# Substitutions in a minibinder against a BrnT family toxin

The target is a bacterial BrnT family toxin.

Target sequence: MCVGQVVFEWNNEKNAKNKKKHGVDFEEAITIFFNMPLRVVFDPDHSEKEDRYIAIGISIKSRTLVVVHCESEDGKLVRIISARKATKNEAKILLGE

Starting binder sequence: MISPKEKQLILIFSEEAADAFARFMKLQRLRARGFGSEEMDREIEELMKIAKADFEKQSKHLQ

Predicted complex (target, then binder):
């Protein structure tokens, strides 16, 4: 049987700070990538060293999250940089507005 | 190599499901960078729907 891998990674200290500051653990954050709807936008403000993207989606806890991440070229390695709850205006992005 | 300060979560799928996930993510990035015409954007949206459906089909016993 042929298996494939999808890998999520992060810095443990950044995860702890993010949980304290925003109330979001990165283990919750990655669940948005396996749910619908999901919208990804380019983050030009932080893309000088690496291309950063902002994902907006619905977590396993039924919260709409904004997750800053970067990815490997093949799309199978995702590094989580920060995560927080979306504002009402940001949640509208998922509706195509 | 992962240092002791880093975390990796490795999710195991069939090769087909992992490939479908990767295609979905690549298409999301392509749309996010905004290089296409209106026709190309519609084609990207259709390809994203196909990739997501393929992922769901290939991974449904993991639900």
């Amino acid at each position: 049987m042929c298996v494939g891998q999808v890998v999520f990674e992060w810095n443990n200290e950044k995860n702890a700070k993010n949980k304290k500051k925003h109330g979001v653990d990165f283990e919750e954050a990655i669940t948005i990538f396996f749910n619908m709807p999901l919208r990804v936008v380019f983050d030009p403000d932080h893309s000088e060293k690496e291309d950063r993207y902002i994902a907006i989606g619905i977590s396993i806890k039924s919260r709409t999250l904004v997750v800053v991440h970067c990815e490997s070229e093949d799309g199978k390695l995702v590094r989580i940089i920060s995560a927080r709850k979306a504002t009402k205006n940001e949640a509208k992005i998922l509706l195509g507005e | 190599m992962i240092s002791p300060k880093e975390k990796q979560l490795i999710l195991i799928f069939s090769e087909e499901a992992a490939d479908a996930f990767a295609r979905f993510m690549k298409l999301q990035r392509l749309r996010a960078r905004g290089f296409g015409s209106e026709e190309m954007d519609r084609e990207i949206e259709e390809l994203m729907k196909i990739a997501k459906a393929d992922f769901e089909k290939q991974s449904k016993h993991l639900q």

All structures and effects described here come from computation, not from experiment.

## Isoleucine 10 to valine

Does trimming this side chain on the binder's strand matter?

Prediction: The mutant ties with its parent, the starting design, which is kept. Valine, also β-branched and suited to strands, preserves the contacts with target Gln5 and Val7.

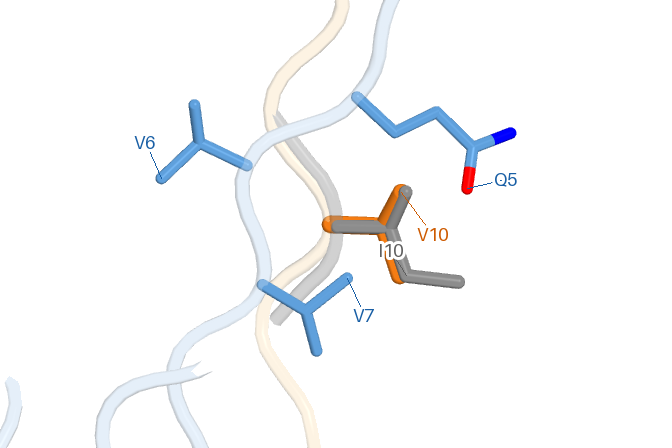
Isoleucine 10 (gray) to valine (orange), with target Gln5, Val6 and Val7 in blue. Only one of the repeated predictions is pictured each time, with dashes for its possible hydrogen bonds; only those that persist from model to model count as bonds in the text.

## Lysine 5 to aspartate

What does reversing a charge in this binder loop do?

Prediction: Little changes, and the parent stays. Both residues hydrogen-bond to target Asn12 backbone to backbone, which needs no particular charge.

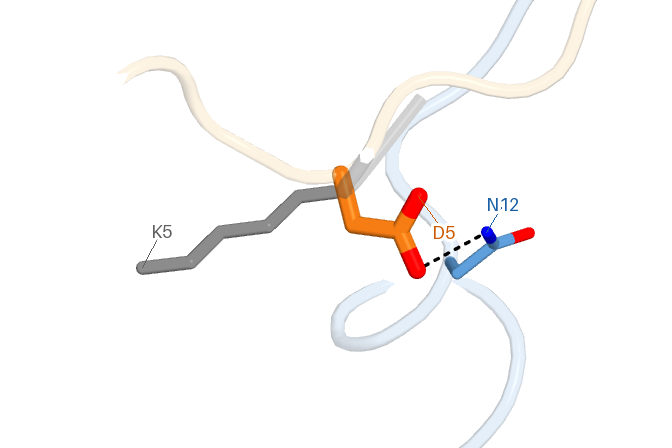
Lysine 5 to aspartate, beside target Asn12.

## Serine 14 to isoleucine, alanine 22 to glycine, lysine 26 to arginine, lysine 52 to histidine

What if the binder's strand and both helices change together?

Prediction: The mutant falls far behind and is dropped. In the parent, Ser14 grazes the target, Ala22 and Lys26 meet its Asp74–Lys76 loop, and Lys52 meets its Met36. The mutant cannot be placed reliably, and no single substitution can be blamed.

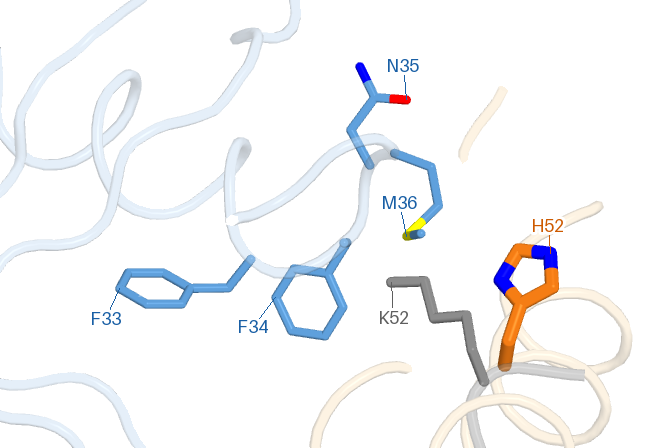
Lysine 52 to histidine, overlaid on the parent's pose near target Phe34 and Met36.

## Alanine 18 to tyrosine

How does an aromatic ring fare early in the binder's first helix?

Prediction: The modelled interaction gets much weaker, so alanine stays. Alanine touches target Gly4, while tyrosine also reaches Gln5, Val6 and Lys76. However, binder Asp19 loses its salt bridge to target Lys76, and binder Phe21 leaves target Phe33, suggesting that the ring crowds a tight site.

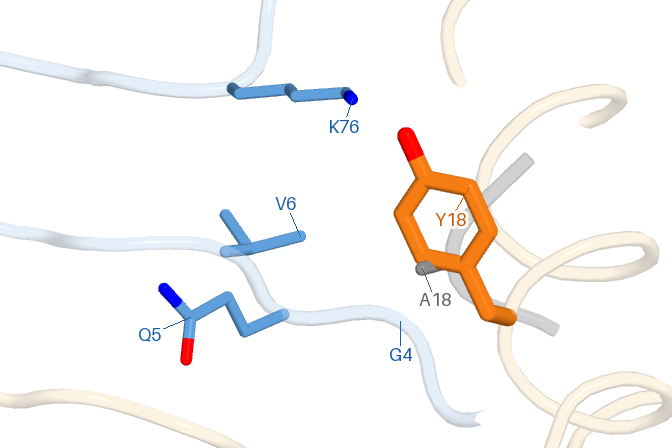
Alanine 18 to tyrosine, with target Gly4, Gln5, Val6 and Lys76.

## Leucine 9 to threonine, alanine 18 to isoleucine, phenylalanine 21 to glutamine, arginine 33 to methionine

What comes of combining these strand and first-helix substitutions?

Prediction: The mutant badly underperforms in silico and is discarded. No dependable complex emerges. Losing Phe21's hydrophobic contacts with target Val6, Phe33 and Phe34, or Arg33's salt bridge to target Asp51, could contribute, but neither is tested alone.

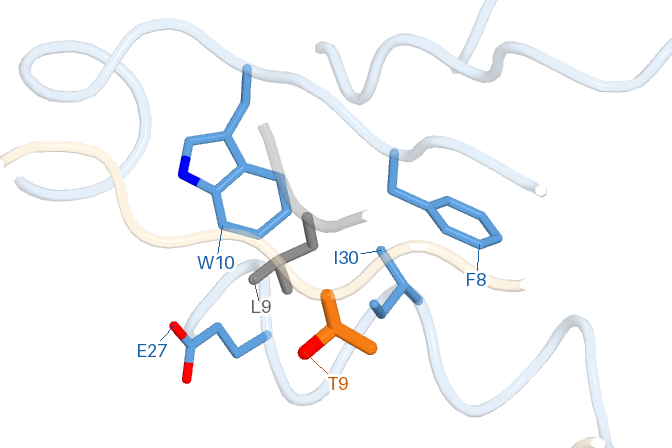
Leucine 9 to threonine, overlaid on the parent's pose near target Phe8, Trp10 and Ile30.

## Arginine 29 to lysine

Are these positive residues interchangeable in the first helix?

Prediction: Lysine comes out behind, and arginine is retained. The contact with target Tyr53 and salt bridge to Glu71 survive, while a hydrogen bond to the Glu73 backbone disappears. That loss alone need not explain the result.

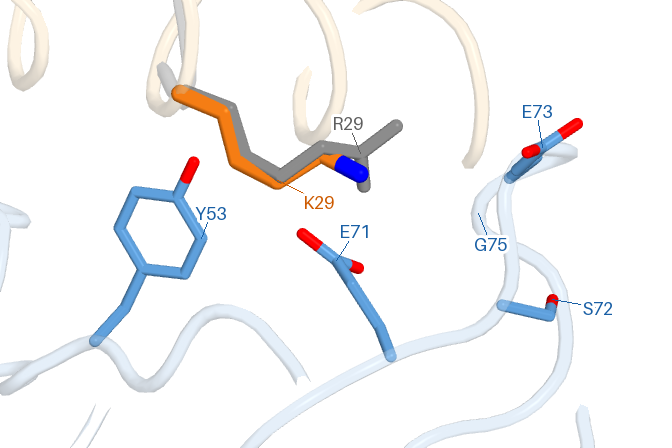
Arginine 29 to lysine, with target Tyr53, Glu71 and Glu73.

## Alanine 22 to glycine

What does this first-helix substitution do on its own?

Prediction: The mutant comes out ahead and becomes the parent. Alanine rests against target Gly75 and Lys76, which glycine hardly reaches. Binder Ala18 now meets target Lys76, Met25 meets Gly75, and Arg29 hydrogen-bonds to the Ser72 backbone. Removing the methyl group may let the helix settle closer to this target loop.

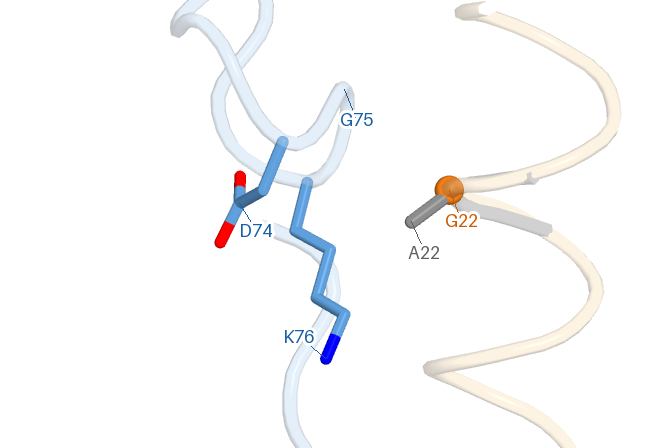
Alanine 22 to glycine, beside target Asp74, Gly75 and Lys76.

## Leucine 9 to valine

How does the strand respond to a shorter hydrophobic residue here?

Prediction: The result is about level, so leucine remains. Valine keeps the backbone bond to target Phe8 and adds contacts with Trp10 and Ile30, while binder Met25 loses target Gly75.

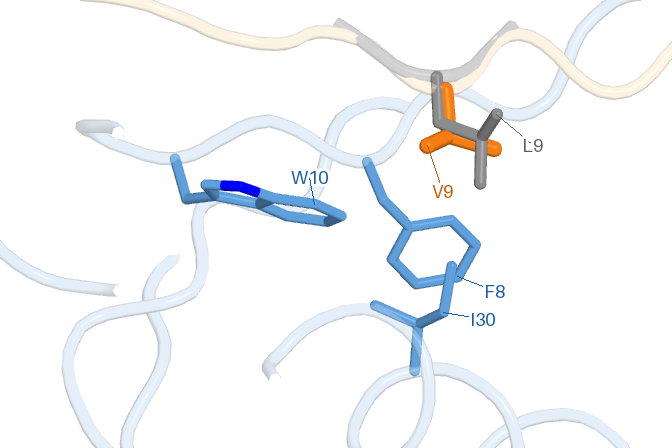
Leucine 9 to valine, with target Phe8, Trp10 and Ile30.

## Glutamine 28 to arginine

What happens when this first-helix position gains a charge?

Prediction: The modelled interaction gets weaker, and the parent stands. Arginine trades glutamine's hydrogen bonds to the target backbone at Leu38 and Val40 for a salt bridge with Glu71. It lies against target Phe33, Leu38 and Val40, a hydrophobic patch that may suit a charge poorly.

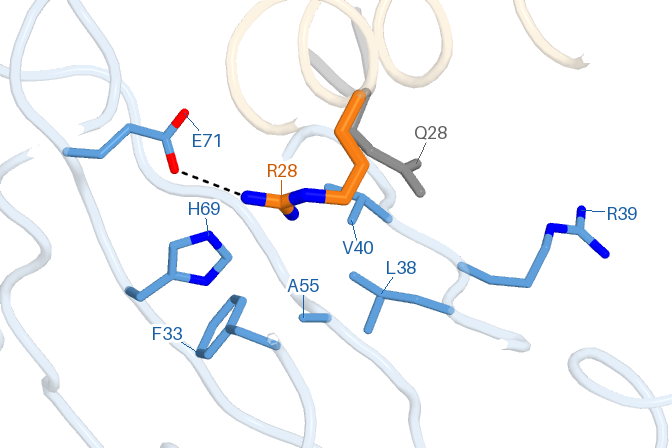
Glutamine 28 to arginine, with target Phe33, Leu38, Val40 and Glu71.

## Glutamate 15 to proline

What does proline do at the start of the first helix?

Prediction: It makes no clear difference and is not adopted. The backbone bond to target Cys2 goes, but proline touches both Cys2 and Val3. Helices often tolerate proline in their first turn.

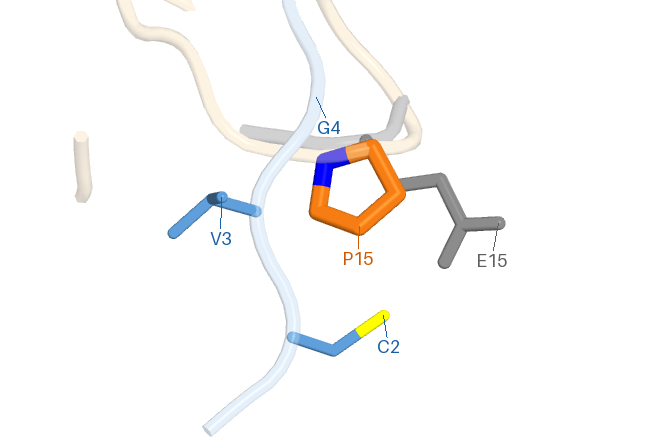
Glutamate 15 to proline, beside target Cys2, Val3 and Gly4.

## Glutamine 28 to leucine

How does a hydrophobic side chain compare at binder position 28?

Prediction: Leucine outperforms glutamine in silico and is carried forward. Like arginine, it gives up the hydrogen bonds, but it lays a nonpolar surface against target Leu38 and Val40, probably a better chemical match. Binder Phe21 also gains contact with target Phe8.

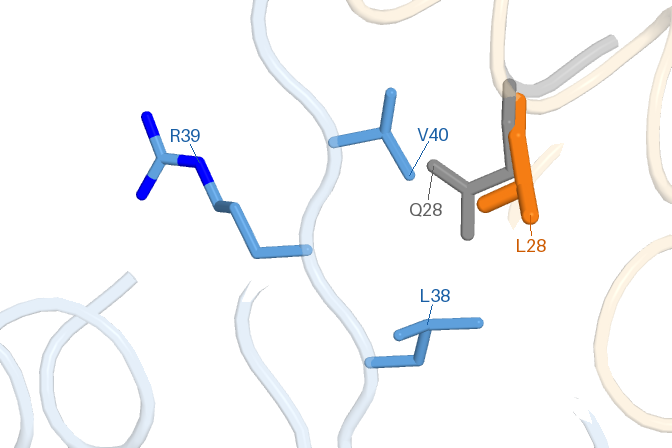
Glutamine 28 to leucine, with target Leu38, Arg39 and Val40.

## Alanine 51 to arginine

What does a long, charged residue bring to the binder's second helix?

Prediction: The mutant underperforms and is set aside. Arginine presses on target Phe34, which alanine only brushes, but binder Lys52 loses that same residue and Phe55 loses target Ile30. The added bulk may displace its neighbours.

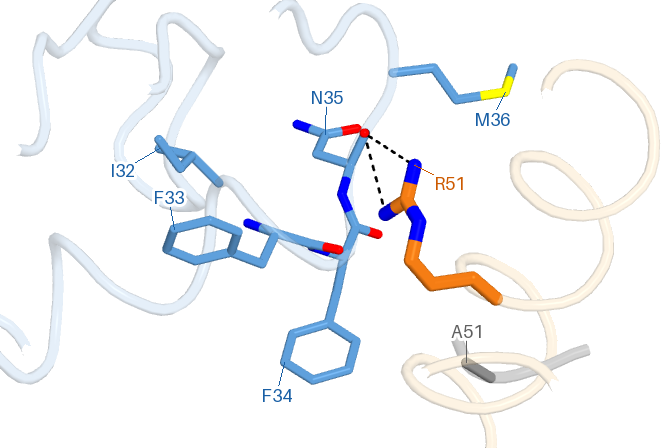
Alanine 51 to arginine, near target Phe33, Phe34 and Asn35.

## Lysine 5 to histidine, glutamine 8 to leucine, phenylalanine 55 to aspartate, glutamine 63 to glutamate

What follows from altering both ends of the binder?

Prediction: The mutant comes out behind, leaving the parent in place. His5 keeps the backbone bond, Leu8 loses a hydrogen bond to target Glu9, and Glu63 makes no lasting contact. Phe55 covers target Ile30, Thr31 and Phe34, whereas aspartate reaches only Phe34. A charge on this largely hydrophobic surface may be costly, though its effect is not isolated.

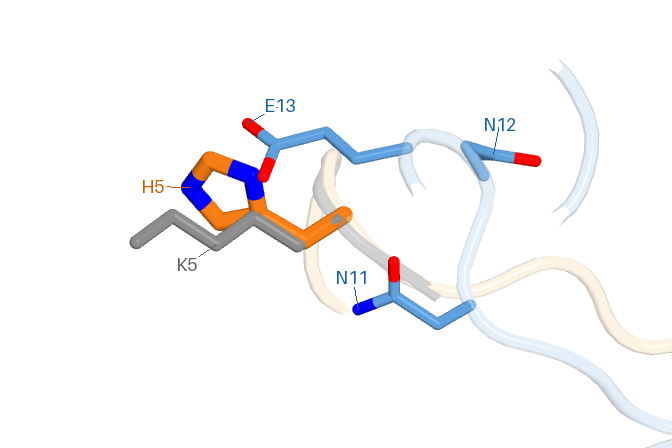
Lysine 5 to histidine, with target Asn11, Asn12 and Glu13.

## Glutamine 63 to valine

Does the binder's C-terminal residue matter?

Prediction: The modelled interaction is essentially unchanged, and glutamine stays. It only skims target Ile60, and valine finds no consistent partner, so little seems to be at stake.

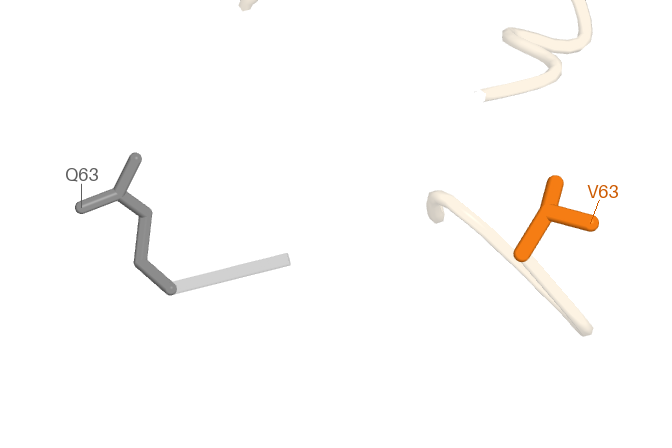
Glutamine 63 to valine, with the parent overlaid on the mutant's pose and no target residue near enough to draw.

## Arginine 29 to valine

What if binder position 29 becomes small and uncharged?

Prediction: The mutant roughly matches the parent, which is kept. Valine still touches target Tyr53 but loses both the Glu71 salt bridge and the Glu73 hydrogen bond, so these appear dispensable here. The contacts do not explain why lysine, tested in an earlier parent, falls behind while valine does not.

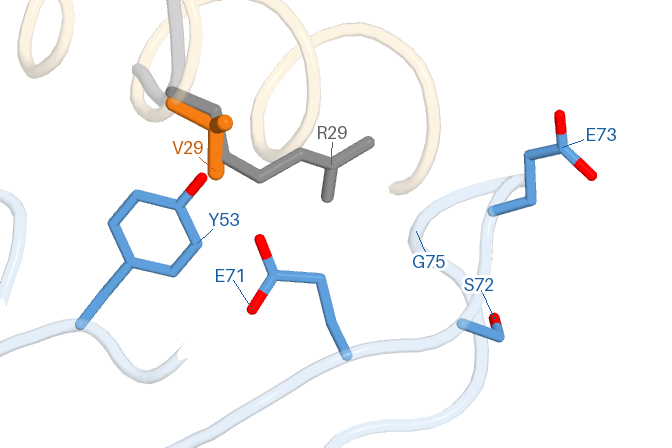
Arginine 29 to valine, with target Tyr53, Glu71 and Glu73.

## Lysine 5 to glycine, leucine 11 to phenylalanine, glutamate 15 to lysine, phenylalanine 24 to methionine

How do these loop, strand and first-helix substitutions fare together?

Prediction: The modelled interaction gets stronger, and all four are kept. Gly5 adds a hydrogen bond to target Asn12. Phe11 retains target Phe8 but exchanges Phe34 for Ile30, and Lys15 gains target Val3. Met24 gives up phenylalanine's contact with target Leu38. The credit belongs to the set as a whole.

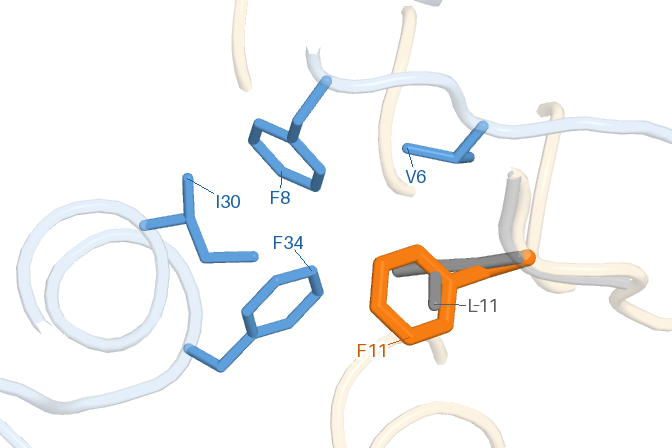
Leucine 11 to phenylalanine, with target Val6, Phe8, Ile30 and Phe34.

## What this target wants from a binder

The best design combines those four substitutions with Gly22 and Leu28, and comes out far ahead of the start in the prediction.

Final binder sequence: MISPGEKQLIFIFSKEAADAFGRMMKLLRLRARGFGSEEMDREIEELMKIAKADFEKQSKHLQ

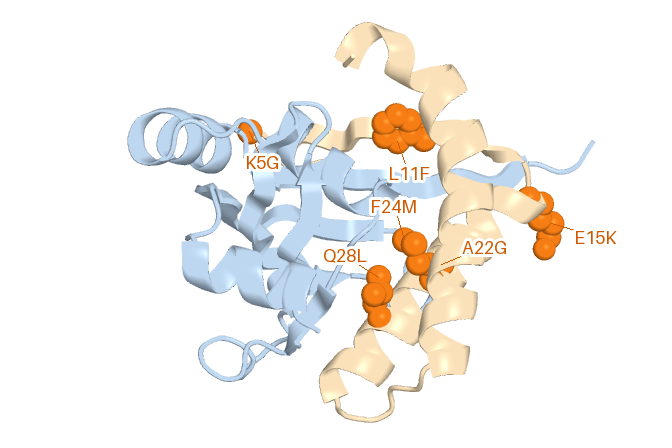
The final complex, with the target pale blue, the binder pale orange and the substituted side chains as orange spheres.

The predictions favor a binder whose residues 5 to 15 pair, backbone to backbone, with target Cys2 to Asn12. Valine is tolerated at binder position 9 or 10, while Phe11, Phe13 and Phe21 cover the hydrophobic target surface around Val6, Phe8 and Phe34.

Along the first helix, they favor small residues at 18 and 22, facing target Gly4 and the Gly75 loop, and leucine at 28 against target Leu38 and Val40. Binder Asp19 and Arg33 supply salt bridges, though neither is tested alone, and the bridge from Arg29 appears optional. On the second helix, Phe55 covers target Thr31 and Phe34.

The predictions argue against tyrosine at binder position 18, arginine at 28 or 51, and lysine at 29. Less certainly, because the evidence comes from combined substitutions, they also discourage polar replacements for Phe21 and Phe55.